A tryptophan, the only one in the sequence shown, sat among the helices that formed the binding site on urease subunit gamma from Prochlorococcus marinus subsp. pastoris. The binder was an antibody Fv, numbered here sequentially along each chain. All structures and binding changes were computed, with nothing measured in the lab.

Target: MHLSPQEKDKLLIFSAAQLAERRLNRGLKLNYPETVAFLSFQVLEGARDGKSVSQLMSEGTTWLSKKQVMDGISEMVDEVQVEAVFPDGTKLVTIHNPIN

Starting Fv: VH: EVQLVQSGAEVKKPGESLKISCKGSGYIFDLYLIAWVRQMPGKGLEWMGMINALDSETRYSPSFQGQVTISADKSITTAYLQWSSLKASDTAMYYCARVHKVLDGIFQYWGQGTLVTVSS VL: DIVMTQTPLSSPVTLGQPASISCRSSQSLEDDRDISLLSWLQQRPGQPPRLLIYKAQFRSSGVPDRFSGSGAGTDFTLKISRVEAEDVGVYYCMQTVQEPFTFGGGTKVEIK

Predicted complex (target, then binder):
């Protein structure tokens, strides 16, 4: 099987986001890569669902709380930028200060 | 595609036991909770409780604690609602819903409902 | 338990006109991030509930933009900008800030 670099990156995000969801469901706090993967995955799925960039940027600040991540993660992740495919084209989504 | 498919309608007599089911598909079953919601004829919605499919941790509304049993079998991706002794007042529509614990308890997917009729 | 009070109980509306539904809670629905954990559900005749709005303002996937939610804390509103025939049904608010999760009594929207 031959996957492009972009396809490999999406599979890694999907896998890491599932791990993060499972850890959160167990009551564990996310580390840095889990946090970024989880947030990025929510953006990718929202874009496929037809949500607008503005809706995702607003909603994204509500996906994780400081209690759900390890100490220091909220300061390390001051934004998450994701290039996502929307019905009308590829757009950049930036979630500023996503962990509150 | 996410689906919750419930067992068929039931007609029972008072005192009989009953176990109804909610089968989930199209998602990783043990990442979510399954909630049960009652709707009495002509009435609104009532949250009965929910189960975490991962560890079978179950939580009940105080109004339903001791009245029903909620369980799950993750090997067949199915949640259950069970009565040991039905009453006429249990006549209602029962819905299951998938609850996203991680995303603040969002009830995005609902089963089609199971009508339970209890009469002598 | 958090008591959820909806008004009106019934909202007959002329086709194409707006409808507005109110939900009031007995205590704040805000979590520790000041996010109101309030959902709006639609139940068409003979159908299961369907999620319309979550976290007071966000539309669920596939929900038309004529539906909008607003409010915070204890006072919330669902608006339908132009009621269509398919919007007939009962609308419920629901809180998930604390157990037991509770619903409003429902508001019936119908075409007059």
């Amino acid at each position: 099987m031959h996957l492009s670099p972009q396809e490999k990156d999406k599979l890694l995000i999907f896998s890491a986001a599932q791990l993060a969801e499972r850890r959160l469901n167990r009551g564990l706090k996310l580390n840095y890569p889990e946090t970024v993967a989880f947030l990025s995955f929510q953006v990718l799925e929202g874009a496929r669902d037809g949500k607008s960039v503005s809706q995702l940027m607003s909603e994204g600040t509500t996906w994780l709380s400081k209690k759900q991540v390890m100490d220091g993660i909220s300061e390390m992740v001051d934004e998450v930028q994701v290039e996502a495919v929307f019905p009308d084209g590829t757009k950049l989504v930036t979630i500023h200060n996503p962990i509150n | 595609e996410v689906q919750l498919v419930q067992s068929g309608a039931e007609v029972k007599k008072p005192g009989e036991s009953l176990k109804i089911s909610c089968k989930g598909s199209g998602y990783i079953f043990d990442l979510y909770l399954i909630a049960w919601v009652r709707q009495m004829p002509g009435k609104g919605l009532e949250w009965m409780g929910m189960i975490n499919a991962l560890d079978s941790e179950t939580r009940y509304s105080p109004s339903f604690q001791g009245q029903v049993t909620i369980s799950a079998d993750k090997s067949i991706t199915t949640a259950y609602l069970q009565w040991s002794s039905l009453k006429a007042s249990d006549t209602a529509m029962y819905y299951c819903a998938r609850v996203h614990k991680v995303l603040d308890g969002i009830f995005q997917y609902w089963g089609q409902g199971t009508l339970v009729t209890v009469s002598s | 338990d958090i008591v959820m009070t909806q008004t009106p109980l019934s909202s007959p509306v002329t086709l194409g006109q707006p409808a507005s539904i109110s939900c009031r809670s007995s205590q704040s629905l805000e979590d520790d991030r000041d996010i109101s954990l309030l959902s709006w559900l639609q139940q068409r005749p003979g159908q299961p509930p369907r999620l319309l709005i979550y976290k007071a303002q966000f539309r669920s996937s596939g929900v038309p933009d004529r539906f909008s939610g607003s409010g915070a804390g204890t006072d919330f509103t669902l608006k339908i900008s132009r009621v269509e025939a398919e919007d007939v049904g009962v609308y419920y608010c629901m809180q998930t800030v604390q157990e037991p999760f509770t619903f409003g009594g429902g508001t019936k929207v119908e075409i007059k």

Each variant was built on and compared with the template, meaning the best design up to that point.

## Variant 1: CDR-L1, CDR-L2 and framework

Light-chain I35L, Y54H and K55H caused a large reduction in predicted binding. In the template, I35 and K55 lay against target T62, K55 also hydrogen-bonded to it, and Y54 hydrogen-bonded to target K51 and E59. The shorter histidines may have been unable to reach these partners, but the variant could not be placed reliably on the target.

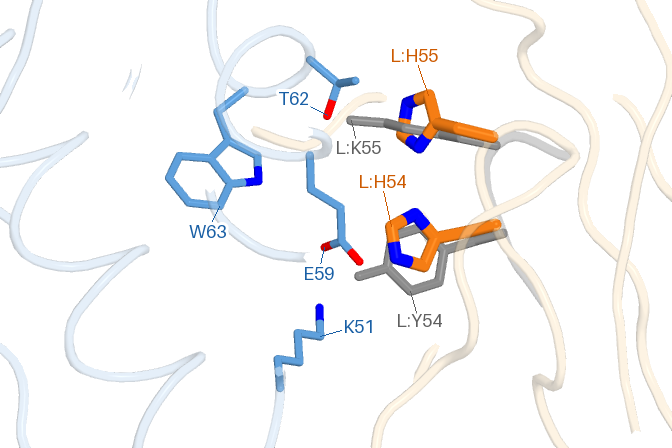
Light-chain Y54H and K55H near target K51, E59, T62 and W63, with old side chains gray, new ones orange and target residues blue. Only one of the repeated predictions is pictured each time, with dashes for its possible hydrogen bonds; some don't hold up in repeat predictions, and the text doesn't count them.

## Variant 2: CDR-H2 and CDR-L2

After heavy-chain N52H and L54W with light-chain K55L, modelled binding was far worse than the template's. N52 had hydrogen-bonded to target N25, and L54 had rested on target R26. No dependable complex emerged, although a leucine side chain could not have kept the lysine's hydrogen bonds to target T62.

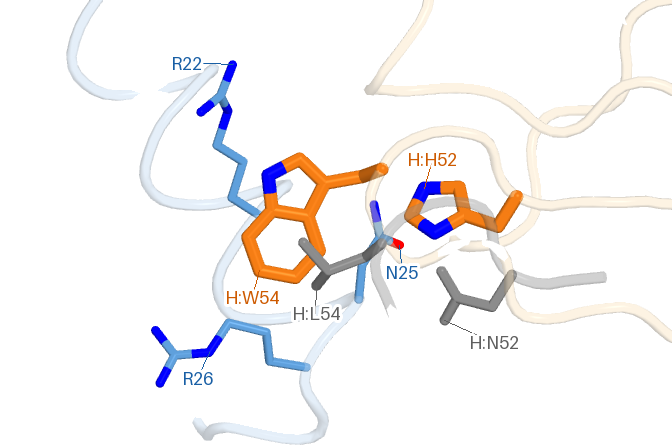
Heavy-chain L54W and N52H beside target R22, N25 and R26.

## Variant 3: CDR-H1, CDR-H2 and CDR-L1

Heavy-chain D30E and N52D with light-chain R33N were predicted to be very harmful. D30 had formed a salt bridge with target R22, while R33 had hydrogen-bonded to the backbone of target T62 and lain against target S65 and N100. The new pose was uncertain. Losing the arginine's reach, or putting a charge beside target N25, may have been responsible.

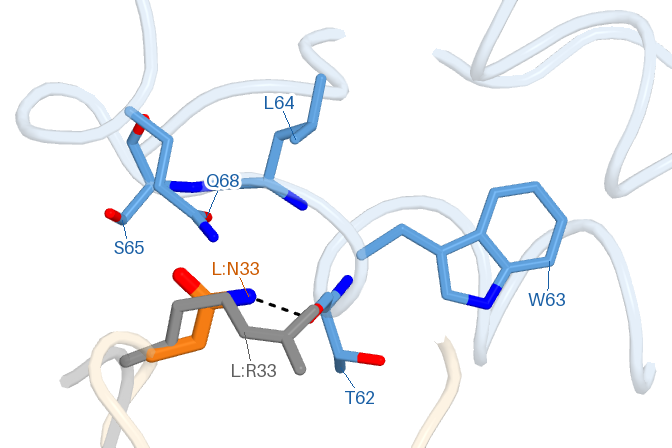
Light-chain R33N near target T62, L64 and S65, with the old binder laid onto the new pose.

## Variant 4: CDR-H2 and CDR-H3

The variant with heavy-chain A53L, H100R and D104G was expected to bind more strongly, and it became the template. H100 had only grazed target E21, whereas R100 formed a salt bridge with it and hydrogen-bonded to target Q42. Neither L53 nor G104 held a steady contact. Heavy-chain V102 gained packing against target E21 and N25, while heavy-chain N52 lost its hydrogen bond. The long, positive arginine offered the likeliest explanation, though it was not tested alone.

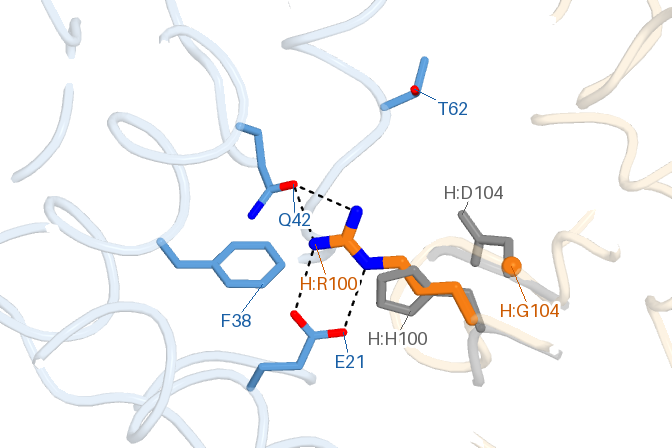
Heavy-chain H100R and D104G with target E21, F38, Q42 and T62.

## Variant 5: CDR-H1, CDR-H2 and CDR-L1

The computed effect of heavy-chain D30E and E57D with light-chain D32E was neutral, so the template stayed. E30 and E32 kept the salt bridges to target R22 and K67 respectively, and E32 added a hydrogen bond to target S65. Position 57 had no steady partner in either form. Both bridges seemed to tolerate a longer acid.

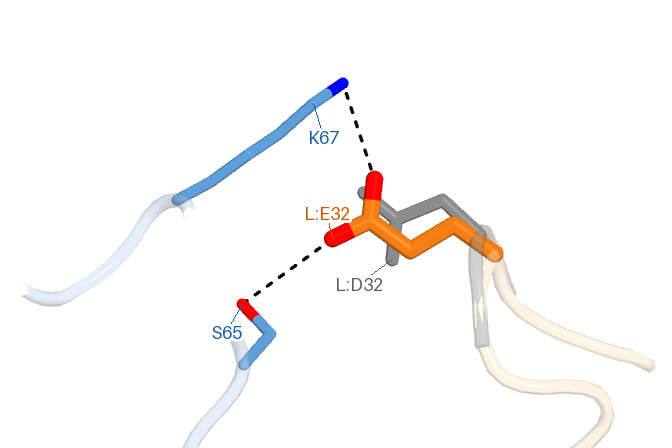
Light-chain D32E beside target S65 and K67.

## Variant 6: CDR-H1, CDR-L2 and CDR-L3

With heavy-chain D30E and light-chain Q57K and V97L, predicted binding was on par with the template's. E30 again paired with target R22, and neither light-chain position engaged the target before or after. The interface chemistry was little altered, and the mutations were not kept.

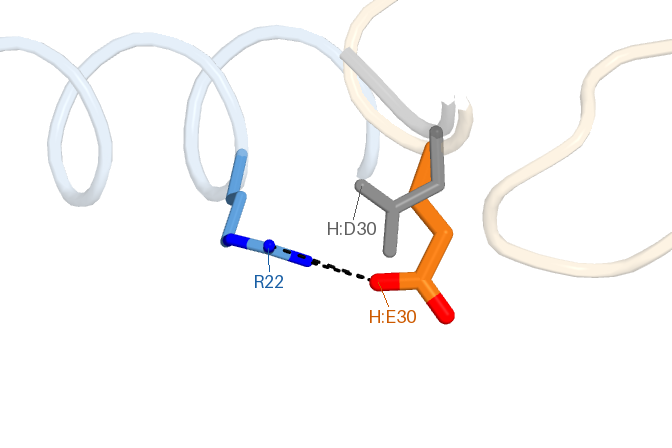
Heavy-chain D30E beside target R22.

## Variant 7: CDR-H1 and CDR-L1

Heavy-chain D30E with light-chain D32E and D34G was inconsequential for modelled binding and was not carried forward. The glutamates preserved the salt bridges to target R22 and K67, and E30 also lay against R22. D34 had no lasting contact for glycine to remove.

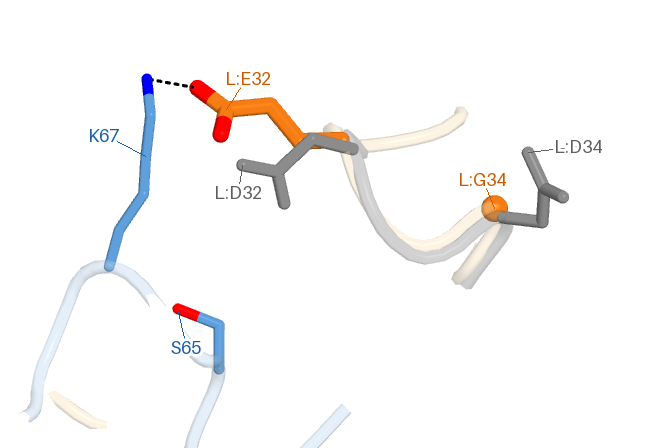
Light-chain D32E and D34G near target S65 and K67.

## Variant 8: CDR-H2 and CDR-H3

The heavy-chain N52Y and L103I variant was predicted to bind more weakly than the template. Where N52 had only brushed target N25, Y52 hydrogen-bonded to target E21 and N25. I103 kept the leucine's packing on target F38 and W63 and added Q42. However, CDR-H1 changed partners, and heavy-chain D30 lost its salt bridge to target R22. That rearrangement may have cost more than the new contacts supplied.

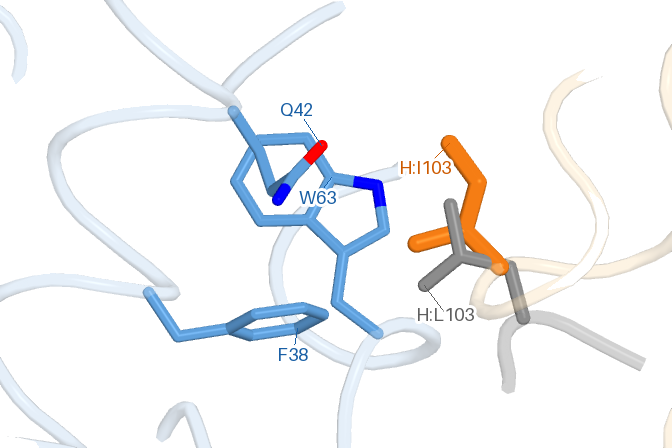
Heavy-chain L103I with target F38, Q42 and W63.

## Variant 9: CDR-H2, CDR-L1 and CDR-L2

Heavy-chain L54W with light-chain D32Q and K55Y sharply reduced computed binding. W54 sat against target R22 instead of N25 and R26, and heavy-chain D30 lost its bridge to that arginine. Q32 gave up the salt bridge to target K67, and Y55 touched target T62 without the lysine's hydrogen bonds. Losing polar contacts on both chains at once probably contributed.

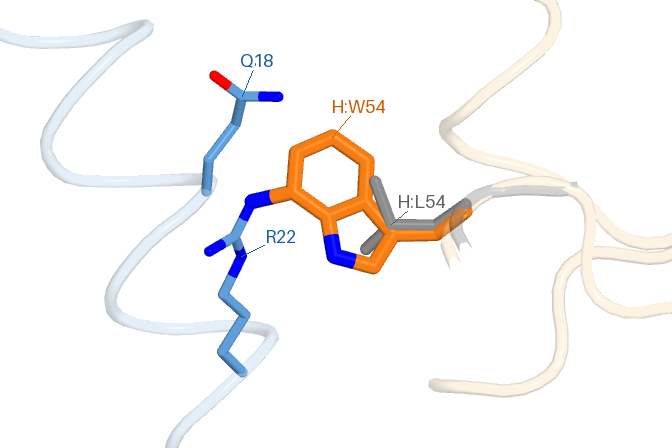
Heavy-chain L54W near target Q18 and R22, with the old binder laid onto the new pose.

## Variant 10: CDR-H1, CDR-H3 and CDR-L3

After heavy-chain D30E and Q108D with light-chain T96V, predicted binding was better, and this variant became the template. E30 retained the salt bridge to target R22, while positions 108 and 96 had no steady target contact before or after. The contacts did not explain the gain.

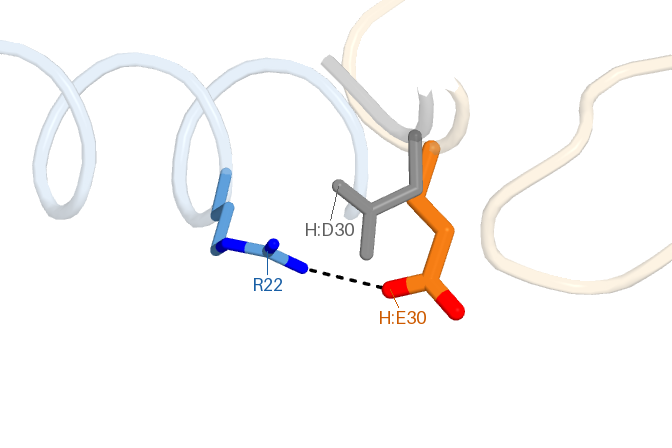
Heavy-chain D30E with target R22.

## Variant 11: CDR-H3 and CDR-L3

The reversions heavy-chain R100H and light-chain V96T were harmful to modelled binding. Histidine scarcely reached target E21, losing both the salt bridge to it and the hydrogen bond to target Q42. This fitted a need for a long, positive side chain, but position 96, though without target contacts, could have shared in the loss.

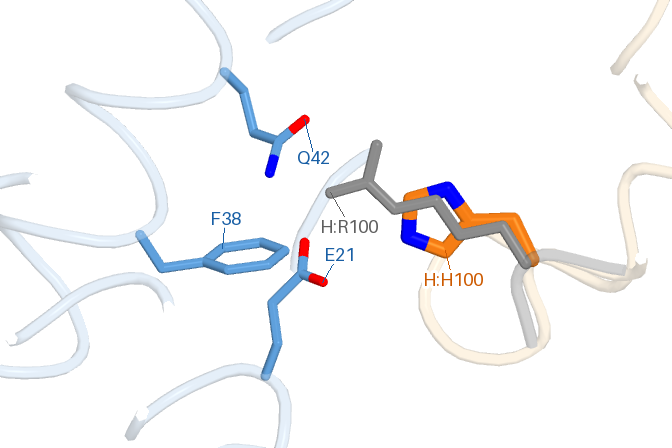
Heavy-chain R100H with target E21, F38 and Q42.

## Variant 12: CDR-H1, CDR-L1 and CDR-L2

The variant carrying heavy-chain L31Q and light-chain D32Y and R59Y was expected to bind less strongly than the template. Q31 hydrogen-bonded to the backbone of target Q18 but lacked the leucine's packing on target R22. Y32 traded the salt bridge to target K67 for packing and hydrogen bonds to the target backbone, and position 59 remained marginal. Light-chain S61 also lost its hydrogen bond to target D49. The new contacts apparently did not compensate.

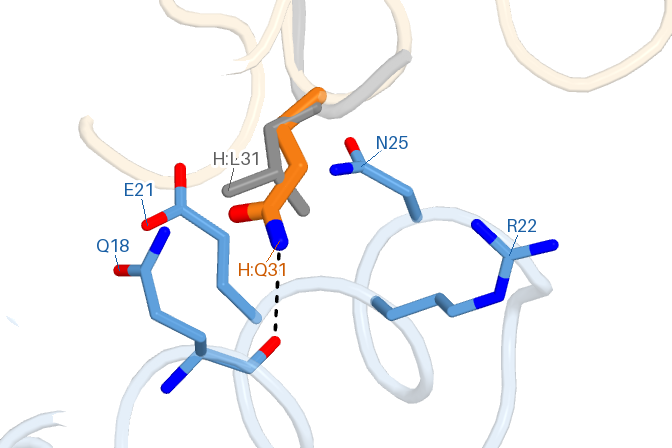
Heavy-chain L31Q among target Q18, E21, R22 and N25.

## Variant 13: CDR-H2

Heavy-chain L54D and E57D produced a slight reduction in predicted binding. D54 formed a salt bridge with target R22 in place of the leucine's packing on target N25 and R26, while D57 found no steady partner. Since heavy-chain E30 already paired with that arginine, another acid may have been worth less than the lost packing.

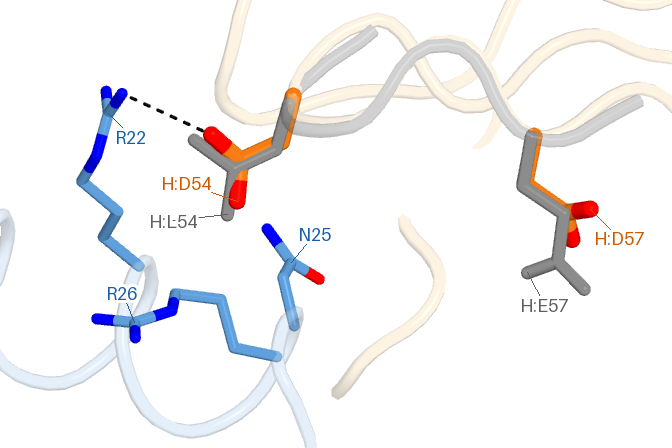
Heavy-chain L54D and E57D with target R22, N25 and R26.

## Variant 14: CDR-H2, CDR-H3 and CDR-L1

Following heavy-chain L54Y and V102K with light-chain R33Y, computed binding was far worse than the template's. V102 had nestled among target E21, L24, N25 and F38, and R33 had hydrogen-bonded to the backbone of target T62 and L64. Lysine probably suited the valine's partly hydrophobic niche poorly, but without a trustworthy pose, either tyrosine could also have been at fault.

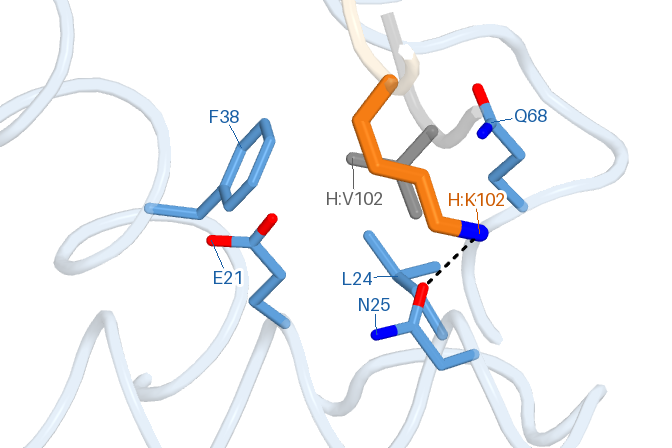
Heavy-chain V102K with target E21, L24, N25, F38 and Q68.

## Variant 15: CDR-H1 and CDR-H3

The heavy-chain reversions E30D and D108Q were inconsequential for predicted binding, and the template was retained. Either acid at 30 bridged to target R22, and neither residue at 108 engaged the target. By elimination, light-chain T96V was the likely source of the gain in variant 10, perhaps through an effect on loop packing within the Fv.

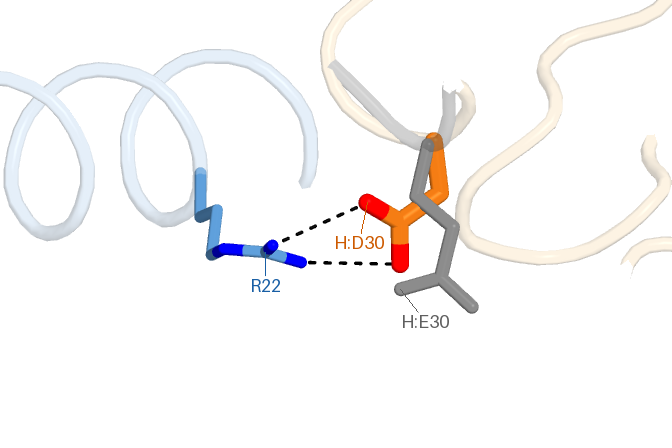
Heavy-chain E30D beside target R22.

## Variant 16: CDR-H3 and CDR-L1

The heavy-chain G105Y and light-chain D32E variant was predicted to bind slightly more strongly and became the template. Y105, like the glycine, made no steady target contact. E32 only skimmed target S65 and K67, giving up the aspartate's salt bridge. These contacts left the small gain unexplained.

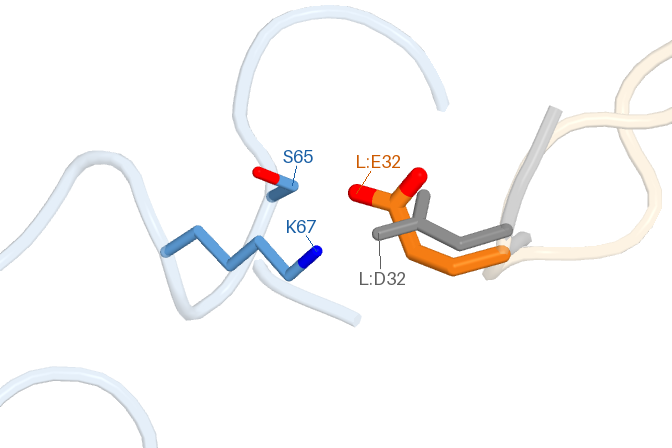
Light-chain D32E with target S65 and K67.

## The resulting design

Variant 16 was the best overall. It carried heavy-chain D30E, A53L, H100R, D104G, G105Y and Q108D, and light-chain D32E and T96V. Its predicted binding was far better than the starting Fv's, with moderate confidence in the modelled interface.

Final Fv: VH: EVQLVQSGAEVKKPGESLKISCKGSGYIFELYLIAWVRQMPGKGLEWMGMINLLDSETRYSPSFQGQVTISADKSITTAYLQWSSLKASDTAMYYCARVRKVLGYIFDYWGQGTLVTVSS VL: DIVMTQTPLSSPVTLGQPASISCRSSQSLEDERDISLLSWLQQRPGQPPRLLIYKAQFRSSGVPDRFSGSGAGTDFTLKISRVEAEDVGVYYCMQVVQEPFTFGGGTKVEIK

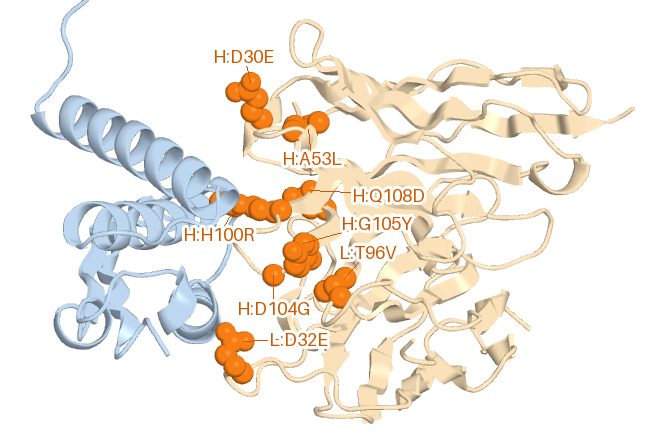
The whole final complex, with the target pale blue, the binder pale orange and side chains that differ from the start as orange spheres.

## What the predictions favored

On the heavy chain, the predictions favored arginine at 100 facing target E21 and Q42, with aliphatic V102 against target L24 and F38 and L103 against target F38 and W63. Either acid served at 30 to pair with target R22, and leucines at 31 and 54 covered the helix around it.

On the light chain, they favored keeping the hydrogen-bonding side chains: R33 to the target backbone at T62 and L64, K55 to target T62, and Y54 to target K51 and E59. Valine appeared preferable at 96 despite making no steady target contact. Either acid was tolerated at 32, where the salt bridge seemed dispensable.

Combinations that replaced light-chain R33 or K55, put an aromatic residue at heavy-chain 54, or put lysine at heavy-chain 102 fared worst, although none of these mutations was tested alone. The predictions also disfavored variants that won new hydrogen bonds or salt bridges at the expense of existing contacts along the target helix from Q18 to R26.